# Side-chain replacements in a minibinder against FtsK

The surface that this binder covered on the DNA translocase FtsK of Francisella tularensis was a patch of beta strands and their neighbouring loops. It mixed nonpolar side chains, including prolines, isoleucines and valines, with charged arginines and glutamates.

The target sequence: KQTVIPQAQIDETSSLLEKTLNDFNINAKVVAAYPGPLITRYEIDLARGTKVSKLTNISQDLARALSTTAVRVVEVIPGKPYVGLELPNP

The starting design, a helical minibinder of 92 residues: SEEDRKLKEIAAMYALEVSPEALKEAIKKVKKNKNALRFLIKQFVDLGKAYGPEIPNMEEMLKIILKYAKKIGDKKHIKQAKKLIKELEEAQ

Structure prediction before any mutation:
């Protein structure tokens, strides 16, 4: 049975996401995280002028860098100017 | 519209639960709004593409999704859901 990810782990993953995206020349900030029982959605504020397609194009490379099976890019978050990155819970 | 946005927000929240029960609840809330239902269909098809073999009951959820994609004539997601269901069945 899946449990909610601790906030400390969310904070670590958020920092790792920001550093990893920077390694791919994507300047981004994690502004929120929404943990579910299987998947956690991180809301990302991309630097002005950054195309969401840049994230989609590197999704498999992101998964490798984050040591996870896959990273899902959520191109539109309803009502918000952010994009989403969904990661499986450990 | 404001209704579309609110219903899509509800769909996005239920998509994090990723269970047949959550999917059925989300459908009850959004099925009368075609735009929100299409958004919900997209979320679950995308989850199937990204994580399908790792998600318990994903095949059951995709069959439900296929039913509703057919109801609204969402040809793209009908095709994608059928493919994912076949792939999951072949992995058994």
């Amino acid at each position: 049975k899946q449990t909610v990810i601790p906030q400390a782990q969310i904070d670590e993953t958020s920092s790792l996401l920001e550093k990893t995206l920077n390694d791919f020349n994507i300047n981004a900030k994690v502004v929120a995280a929404y943990p579910g029982p299987l998947i956690t959605r991180y809301e990302i504020d991309l630097a002005r002028g950054t195309k969401v397609s840049k994230l989609t194009n590197i999704s498999q490379d992101l998964a490798r860098a984050l040591s996870t099976t896959a990273v899902r890019v959520v191109e539109v978050i309803p009502g918000k100017p952010y994009v989403g990155l969904e990661l499986p819970n450990p | 519209s404001e209704e579309d946005r609110k219903l899509k927000e509800i769909a996005a929240m239920y998509a994090l639960e990723v269970s047949p029960e959550a999917l059925k609840e989300a459908i009850k809330k959004v099925k009368k709004n075609k735009n929100a239902l299409r958004f919900l269909i997209k979320q679950f098809v995308d989850l199937g593409k990204a994580y399908g073999p790792e998600i318990p009951n994903m095949e059951e959820m995709l069959k439900i999704i296929l039913k509703y994609a057919k109801k609204i004539g969402d040809k793209k997601h009908i095709k994608q859901a059928k493919k994912l269901i076949k792939e999951l069945e072949e992995a058994q």

Every structure and outcome here was predicted by computation, with none measured in an experiment.

The binder's first helix lay against target Tyr34, Arg41, Pro78 and Gly79. Its third helix reached target Ile39, Thr69, Ala70, Arg72, Pro78, Glu86 and Pro88. Each variant was made from, and compared with, the best design up to that point, called the current lead. All replacements were in the binder.

Variant 1. R5I+P56V changed Arg5, which rested against target Gly79 from the first helix, and Pro56, a loop residue that grazed target Leu38. For binding to the target, the pair was predicted to be harmful. The variant had no reliable modelled position on the target, so contacts could not explain the loss, and either replacement may have caused it.

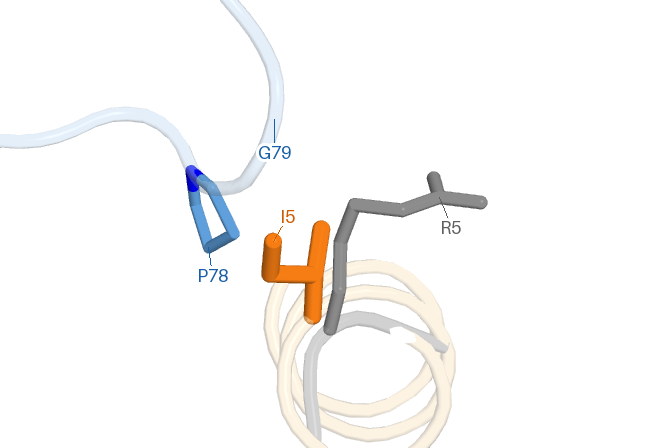
R5I near target Pro78 and Gly79, with the old side chain in gray, the new one in orange and the target's residues in blue. Only one of the repeated predictions is pictured each time, with dashes for its possible hydrogen bonds; the text follows the consensus of the predictions, so the two can differ.

Variant 2. E54Q removed the charge from Glu54, a third-helix residue that leaned on target Thr69 and hydrogen-bonded to it. The prediction suggested little change in affinity. Gln54 kept a hydrogen bond to the threonine, which plausibly accepted an amide as readily as a carboxylate. The starting design remained the current lead.

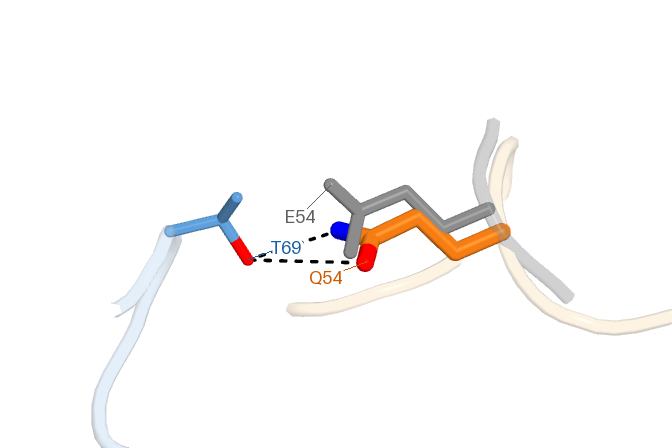
E54Q beside target Thr69.

Variant 3. E54K reversed the charge of the same glutamate beside target Thr69. Once it was introduced, the design became a weaker binder in the prediction. No dependable bound structure emerged. Since neutral glutamine had been tolerated, the trouble may have come from lysine's positive charge or extra length.

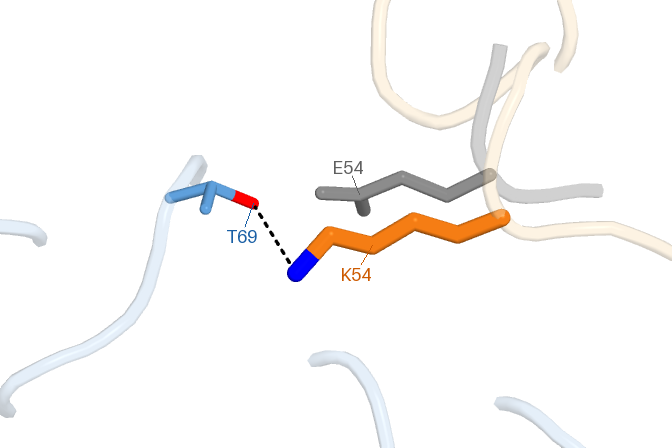
E54K beside target Thr69.

Variant 4. K8M+E17V replaced two charged first-helix residues with nonpolar ones. Lys8 had lain against target Pro78, while Glu17 had only brushed target Pro37. The computed effect on binding was harmful. The variant's placement was too uncertain to read contacts from, and the effects of the two replacements could not be separated.

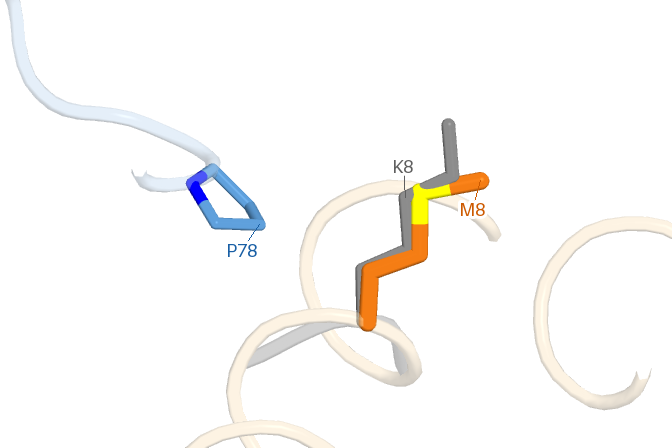
K8M next to target Pro78.

Variant 5. L16F+L47I altered Leu16, which sat against target Tyr34 and Arg41 from the first helix, and Leu47, which skimmed target Ile39, Arg72 and Glu86 from the third. The prediction flagged a large loss of affinity. No trustworthy complex was obtained. Both positions stayed nonpolar, so shape was a likely culprit, whether the bulkier ring at 16 or the branch near the backbone at 47.

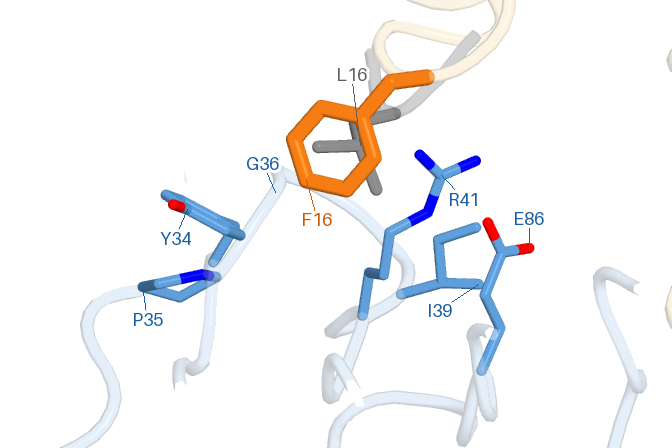
L16F among target Tyr34, Pro35, Gly36, Ile39, Arg41 and Glu86.

Variant 6. E54D shortened Glu54, the hydrogen-bond partner of target Thr69, while keeping its charge. With this replacement, the modelled binder was neither appreciably tighter nor weaker. Asp54 hardly reached the threonine and no longer bonded to it. That suggested the bond had been worth little, as is common where water can take a polar partner's place.

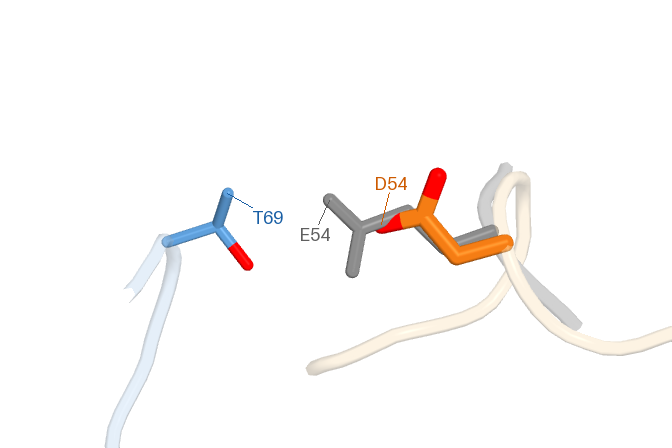
E54D beside target Thr69.

Variant 7. L16P put proline into the first helix, where leucine had touched target Tyr34 and Arg41. For predicted binding, it was very harmful. The binder could not be placed with any certainty. Proline lacks the backbone hydrogen that a helix uses for bonding, and it has less reach than leucine, so it may have both distorted the helix and removed useful packing.

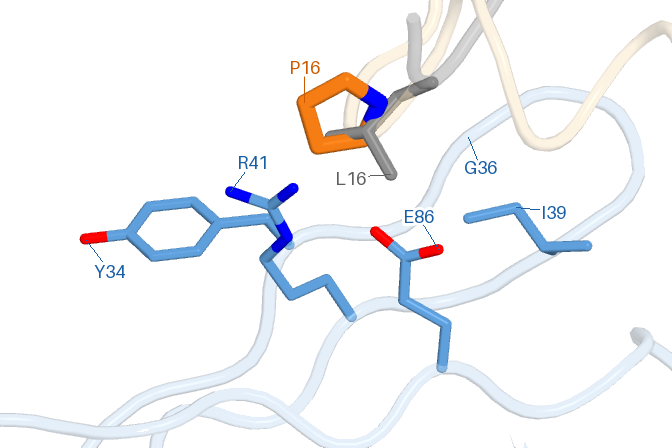
L16P among target Tyr34, Gly36, Ile39, Arg41 and Glu86.

Variant 8. L47D+Y51N brought small polar residues into the third helix. Leu47 had lightly touched target Ile39, Arg72 and Glu86. Tyr51 had nestled against target Ile39, Ala70, Arg72 and Pro88, with hydrogen bonds to the backbone of Ala70, Arg72 and Glu86. The computation pointed to a large drop in affinity. It gave no reliable bound arrangement. Lost nonpolar packing was a reasonable explanation, though neither replacement could be blamed alone. The starting design was still the current lead.

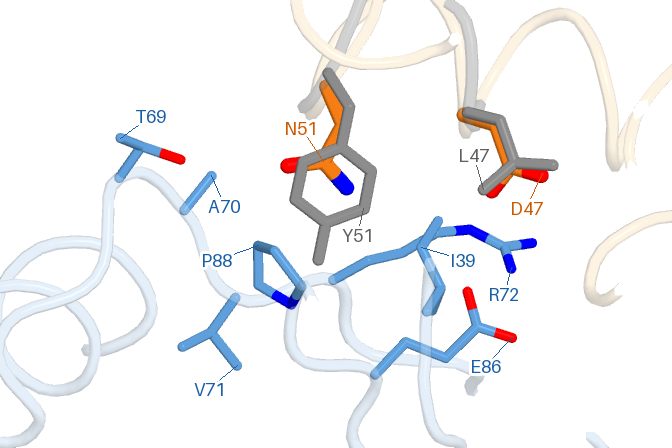
L47D+Y51N laid onto the earlier design's pose, near target Ile39, Ala70, Arg72, Glu86 and Pro88.

Variant 9. A12Y placed a large aromatic side chain in the first helix, where Ala12 had made a backbone hydrogen bond to target Arg41. Once it was introduced, the design became a much tighter predicted binder. Tyr12 kept the backbone bond, added hydrogen bonding to Arg41, and settled against target Arg41, Val74, Ile77 and Pro78. Binder Leu16 also gained contact with target Gly36, and binder Val18 with target Leu38. The ring probably covered a largely nonpolar surface that alanine had been too small to reach. This variant became the current lead.

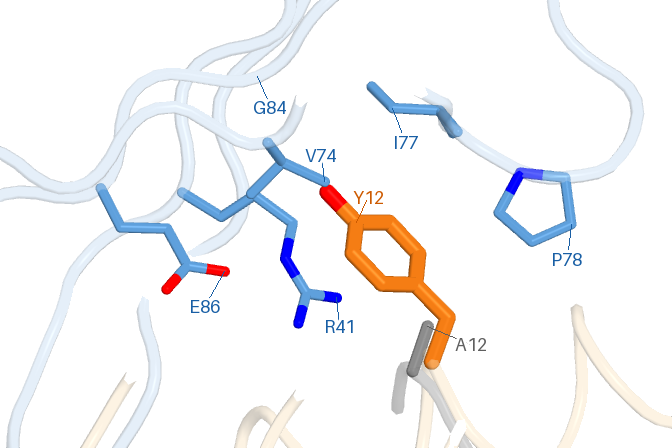
A12Y among target Arg41, Val74, Ile77, Pro78, Gly84 and Glu86.

Variant 10. M13E+E17M changed two first-helix residues. Met13 had grazed target Arg41, and Glu17 rested on target Pro37 in the current lead. For binding, the pair was computed to be beneficial. The contacts offered little explanation, since Glu13 still only grazed the arginine and Met17 stayed on the proline. A negative charge may have suited the arginine's neighbourhood, or a nonpolar side chain the proline ring, but neither effect was isolated. Both replacements were carried forward.

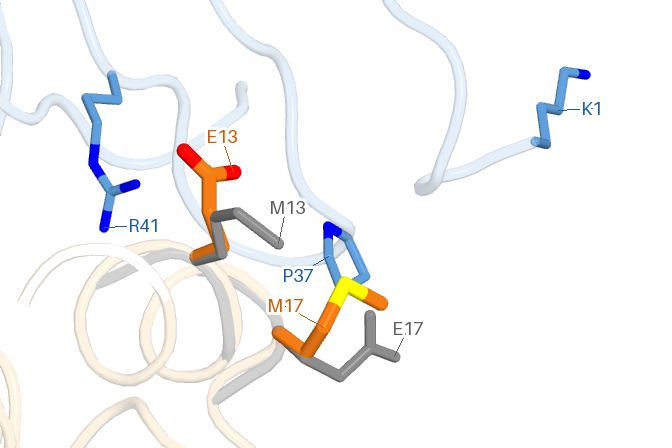
M13E+E17M with target Lys1, Pro37 and Arg41.

Variant 11. Y12F+Q43F removed the hydroxyl from Tyr12, which bonded to target Arg41 and lay against Val74, Ile77 and Pro78. It also replaced Gln43, a third-helix residue hydrogen-bonded to target Arg72. The prediction signalled a large loss of affinity. No convincing complex was modelled. Phenylalanine could not reproduce either side chain's hydrogen bonding, but this variant alone did not show which replacement mattered. Neither was kept.

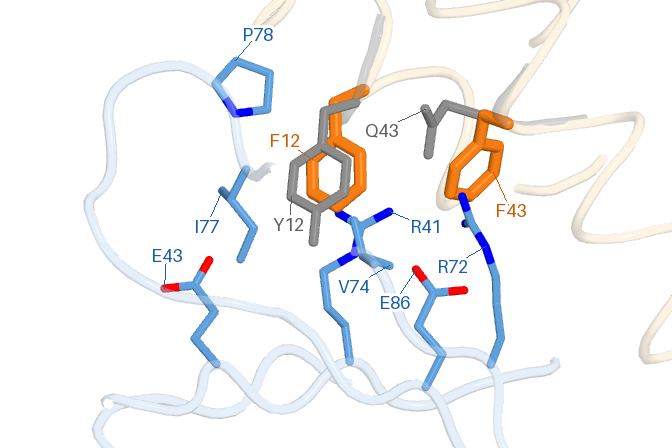
Y12F+Q43F laid onto the earlier design's pose, near target Arg41, Arg72, Val74, Ile77 and Pro78.

Variant 12. Y51F took the hydroxyl off Tyr51. In the current lead, this residue touched target Ile39, Ala70, Arg72 and Pro88 and hydrogen-bonded to the backbone of Arg72 and Glu86. With the replacement in place, the binder was predicted to hold more tightly. Phe51 gave up those bonds, kept the packing and extended it to target Val71 and Glu86. Binder Ala50 came against target Arg72, while binder Val18 left target Leu38. A buried hydroxyl must shed its water and meet strict geometry, so the plain ring may have fitted at lower cost. Y51F joined the current lead.

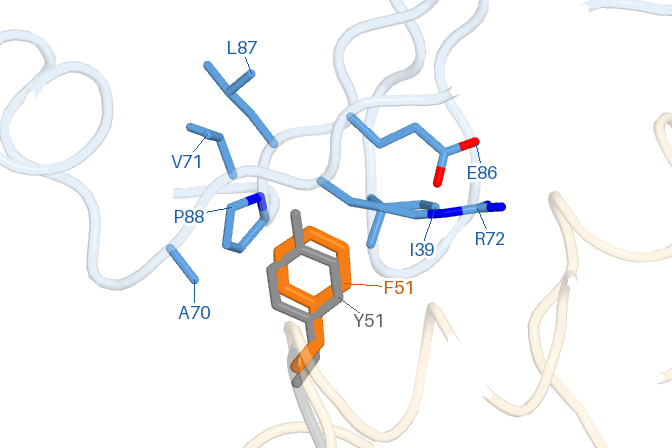
Y51F among target Ile39, Ala70, Val71, Arg72, Glu86, Leu87 and Pro88.

Variant 13. Q43N shortened Gln43 by one carbon while retaining the amide, its means of bonding to target Arg72. For modelled binding, the replacement was harmful. Asn43 still hydrogen-bonded to the arginine, so the contacts did not account for the decline. The shorter side chain may have made the bond with poorer geometry. Gln43 stayed.

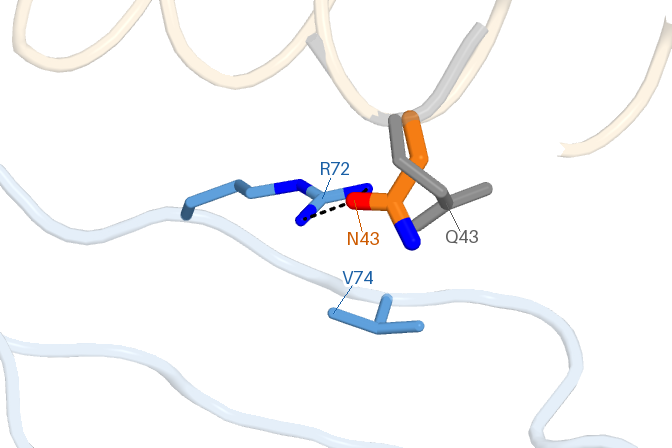
Q43N near target Arg72 and Val74.

Variant 14. Y12F, this time alone, altered the tyrosine that bonded to target Arg41 and covered Val74, Ile77 and Pro78. The prediction indicated about the same affinity. Phe12 lost the side-chain hydrogen bond but retained the backbone bond and the packing, implying that the ring supplied most of the benefit of A12Y. This also made Q43F the likelier cause of the loss in variant 11, although that design had lacked Y51F. The current lead kept Tyr12.

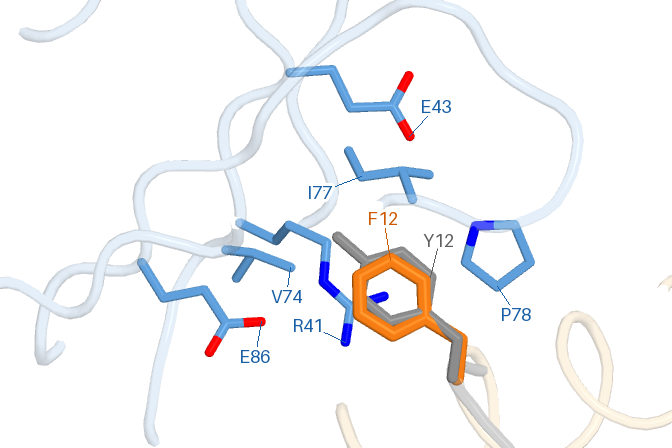
Y12F among target Arg41, Glu43, Val74, Ile77, Pro78 and Glu86.

Variant 15. L16D put a short acidic residue in place of Leu16, which by then touched target Tyr34, Gly36, Ile39 and Arg41. Once it was introduced, the binder was expected to be weaker. Asp16 lay against Arg41 and formed a salt bridge with it, but lost the other contacts. Binder Tyr12 also lost its side-chain bond to that arginine, while binder Val18 regained target Leu38. The charge pair apparently did not repay the lost nonpolar packing, and Leu16 was retained.

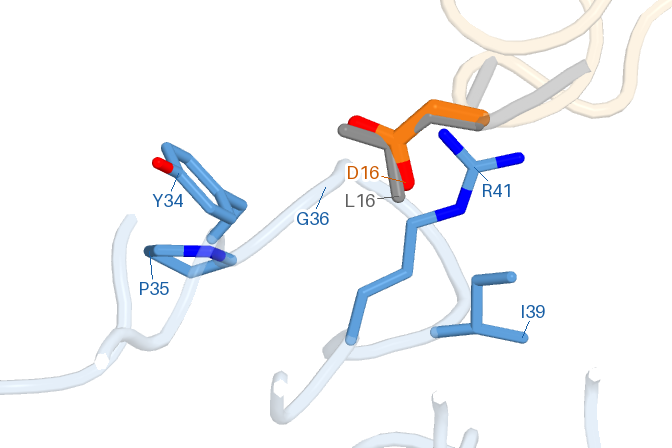
L16D among target Tyr34, Pro35, Gly36, Ile39 and Arg41.

Variant 16. I55F enlarged Ile55, a loop residue in glancing contact with target Leu38. For predicted binding, it was inconsequential. Phe55 reached target Leu38, Ile39 and Pro88, and binder Val18 also gained contact with Leu38. Why the added packing brought no clear benefit was not evident, though fitting a ring into the loop may have carried an offsetting cost. The replacement was not kept.

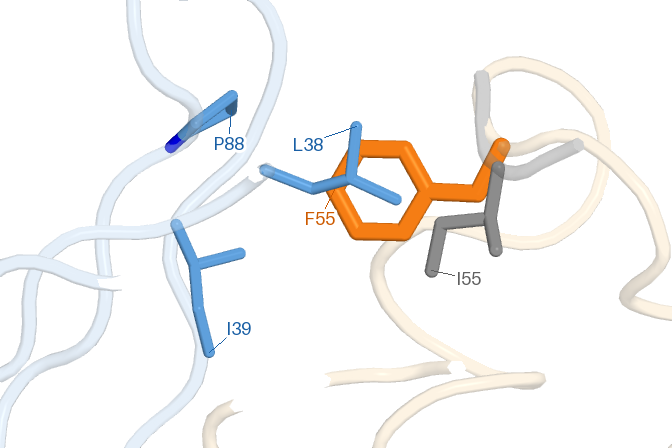
I55F near target Leu38, Ile39 and Pro88.

The best design overall was variant 12, which carried A12Y+M13E+E17M+Y51F. It was predicted to bind far better than the starting design, and its interface was modelled with confidence.

Its sequence: SEEDRKLKEIAYEYALMVSPEALKEAIKKVKKNKNALRFLIKQFVDLGKAFGPEIPNMEEMLKIILKYAKKIGDKKHIKQAKKLIKELEEAQ

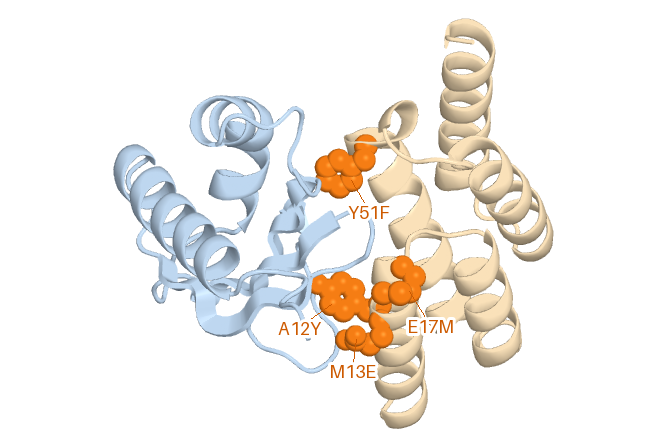
The whole final complex, with the target in pale blue, the binder in pale orange and the side chains that differ from the start as orange spheres.

Against this surface of FtsK, the predictions favored an aromatic ring on each contacting helix. At binder position 12, tyrosine or phenylalanine served to cover target Arg41, Val74, Ile77 and Pro78. At position 51, phenylalanine was preferred to tyrosine among target Ile39, Ala70, Val71, Arg72, Glu86 and Pro88. Supporting the rings, the favored binder residues were leucine at 16, against target Tyr34 and its neighbours, and glutamine at 43, bonded to target Arg72. Binder Glu13 and Met17 were favored as a pair. Binder Asp46 formed a salt bridge with target Arg72, and binder Phe39 lay against target Pro78, but neither was varied.

The predictions left room for glutamate, glutamine or aspartate at binder position 54, and for isoleucine or phenylalanine at 55. They argued against proline or aspartate at 16, asparagine and probably phenylalanine at 43, and lysine at 54. R5I+P56V, K8M+E17V and especially L16F+L47I and L47D+Y51N were disfavored as pairs. Overall, computed binding appeared to depend more on well-fitted nonpolar side chains at positions 12, 16 and 51 than on extra hydrogen bonds or salt bridges there.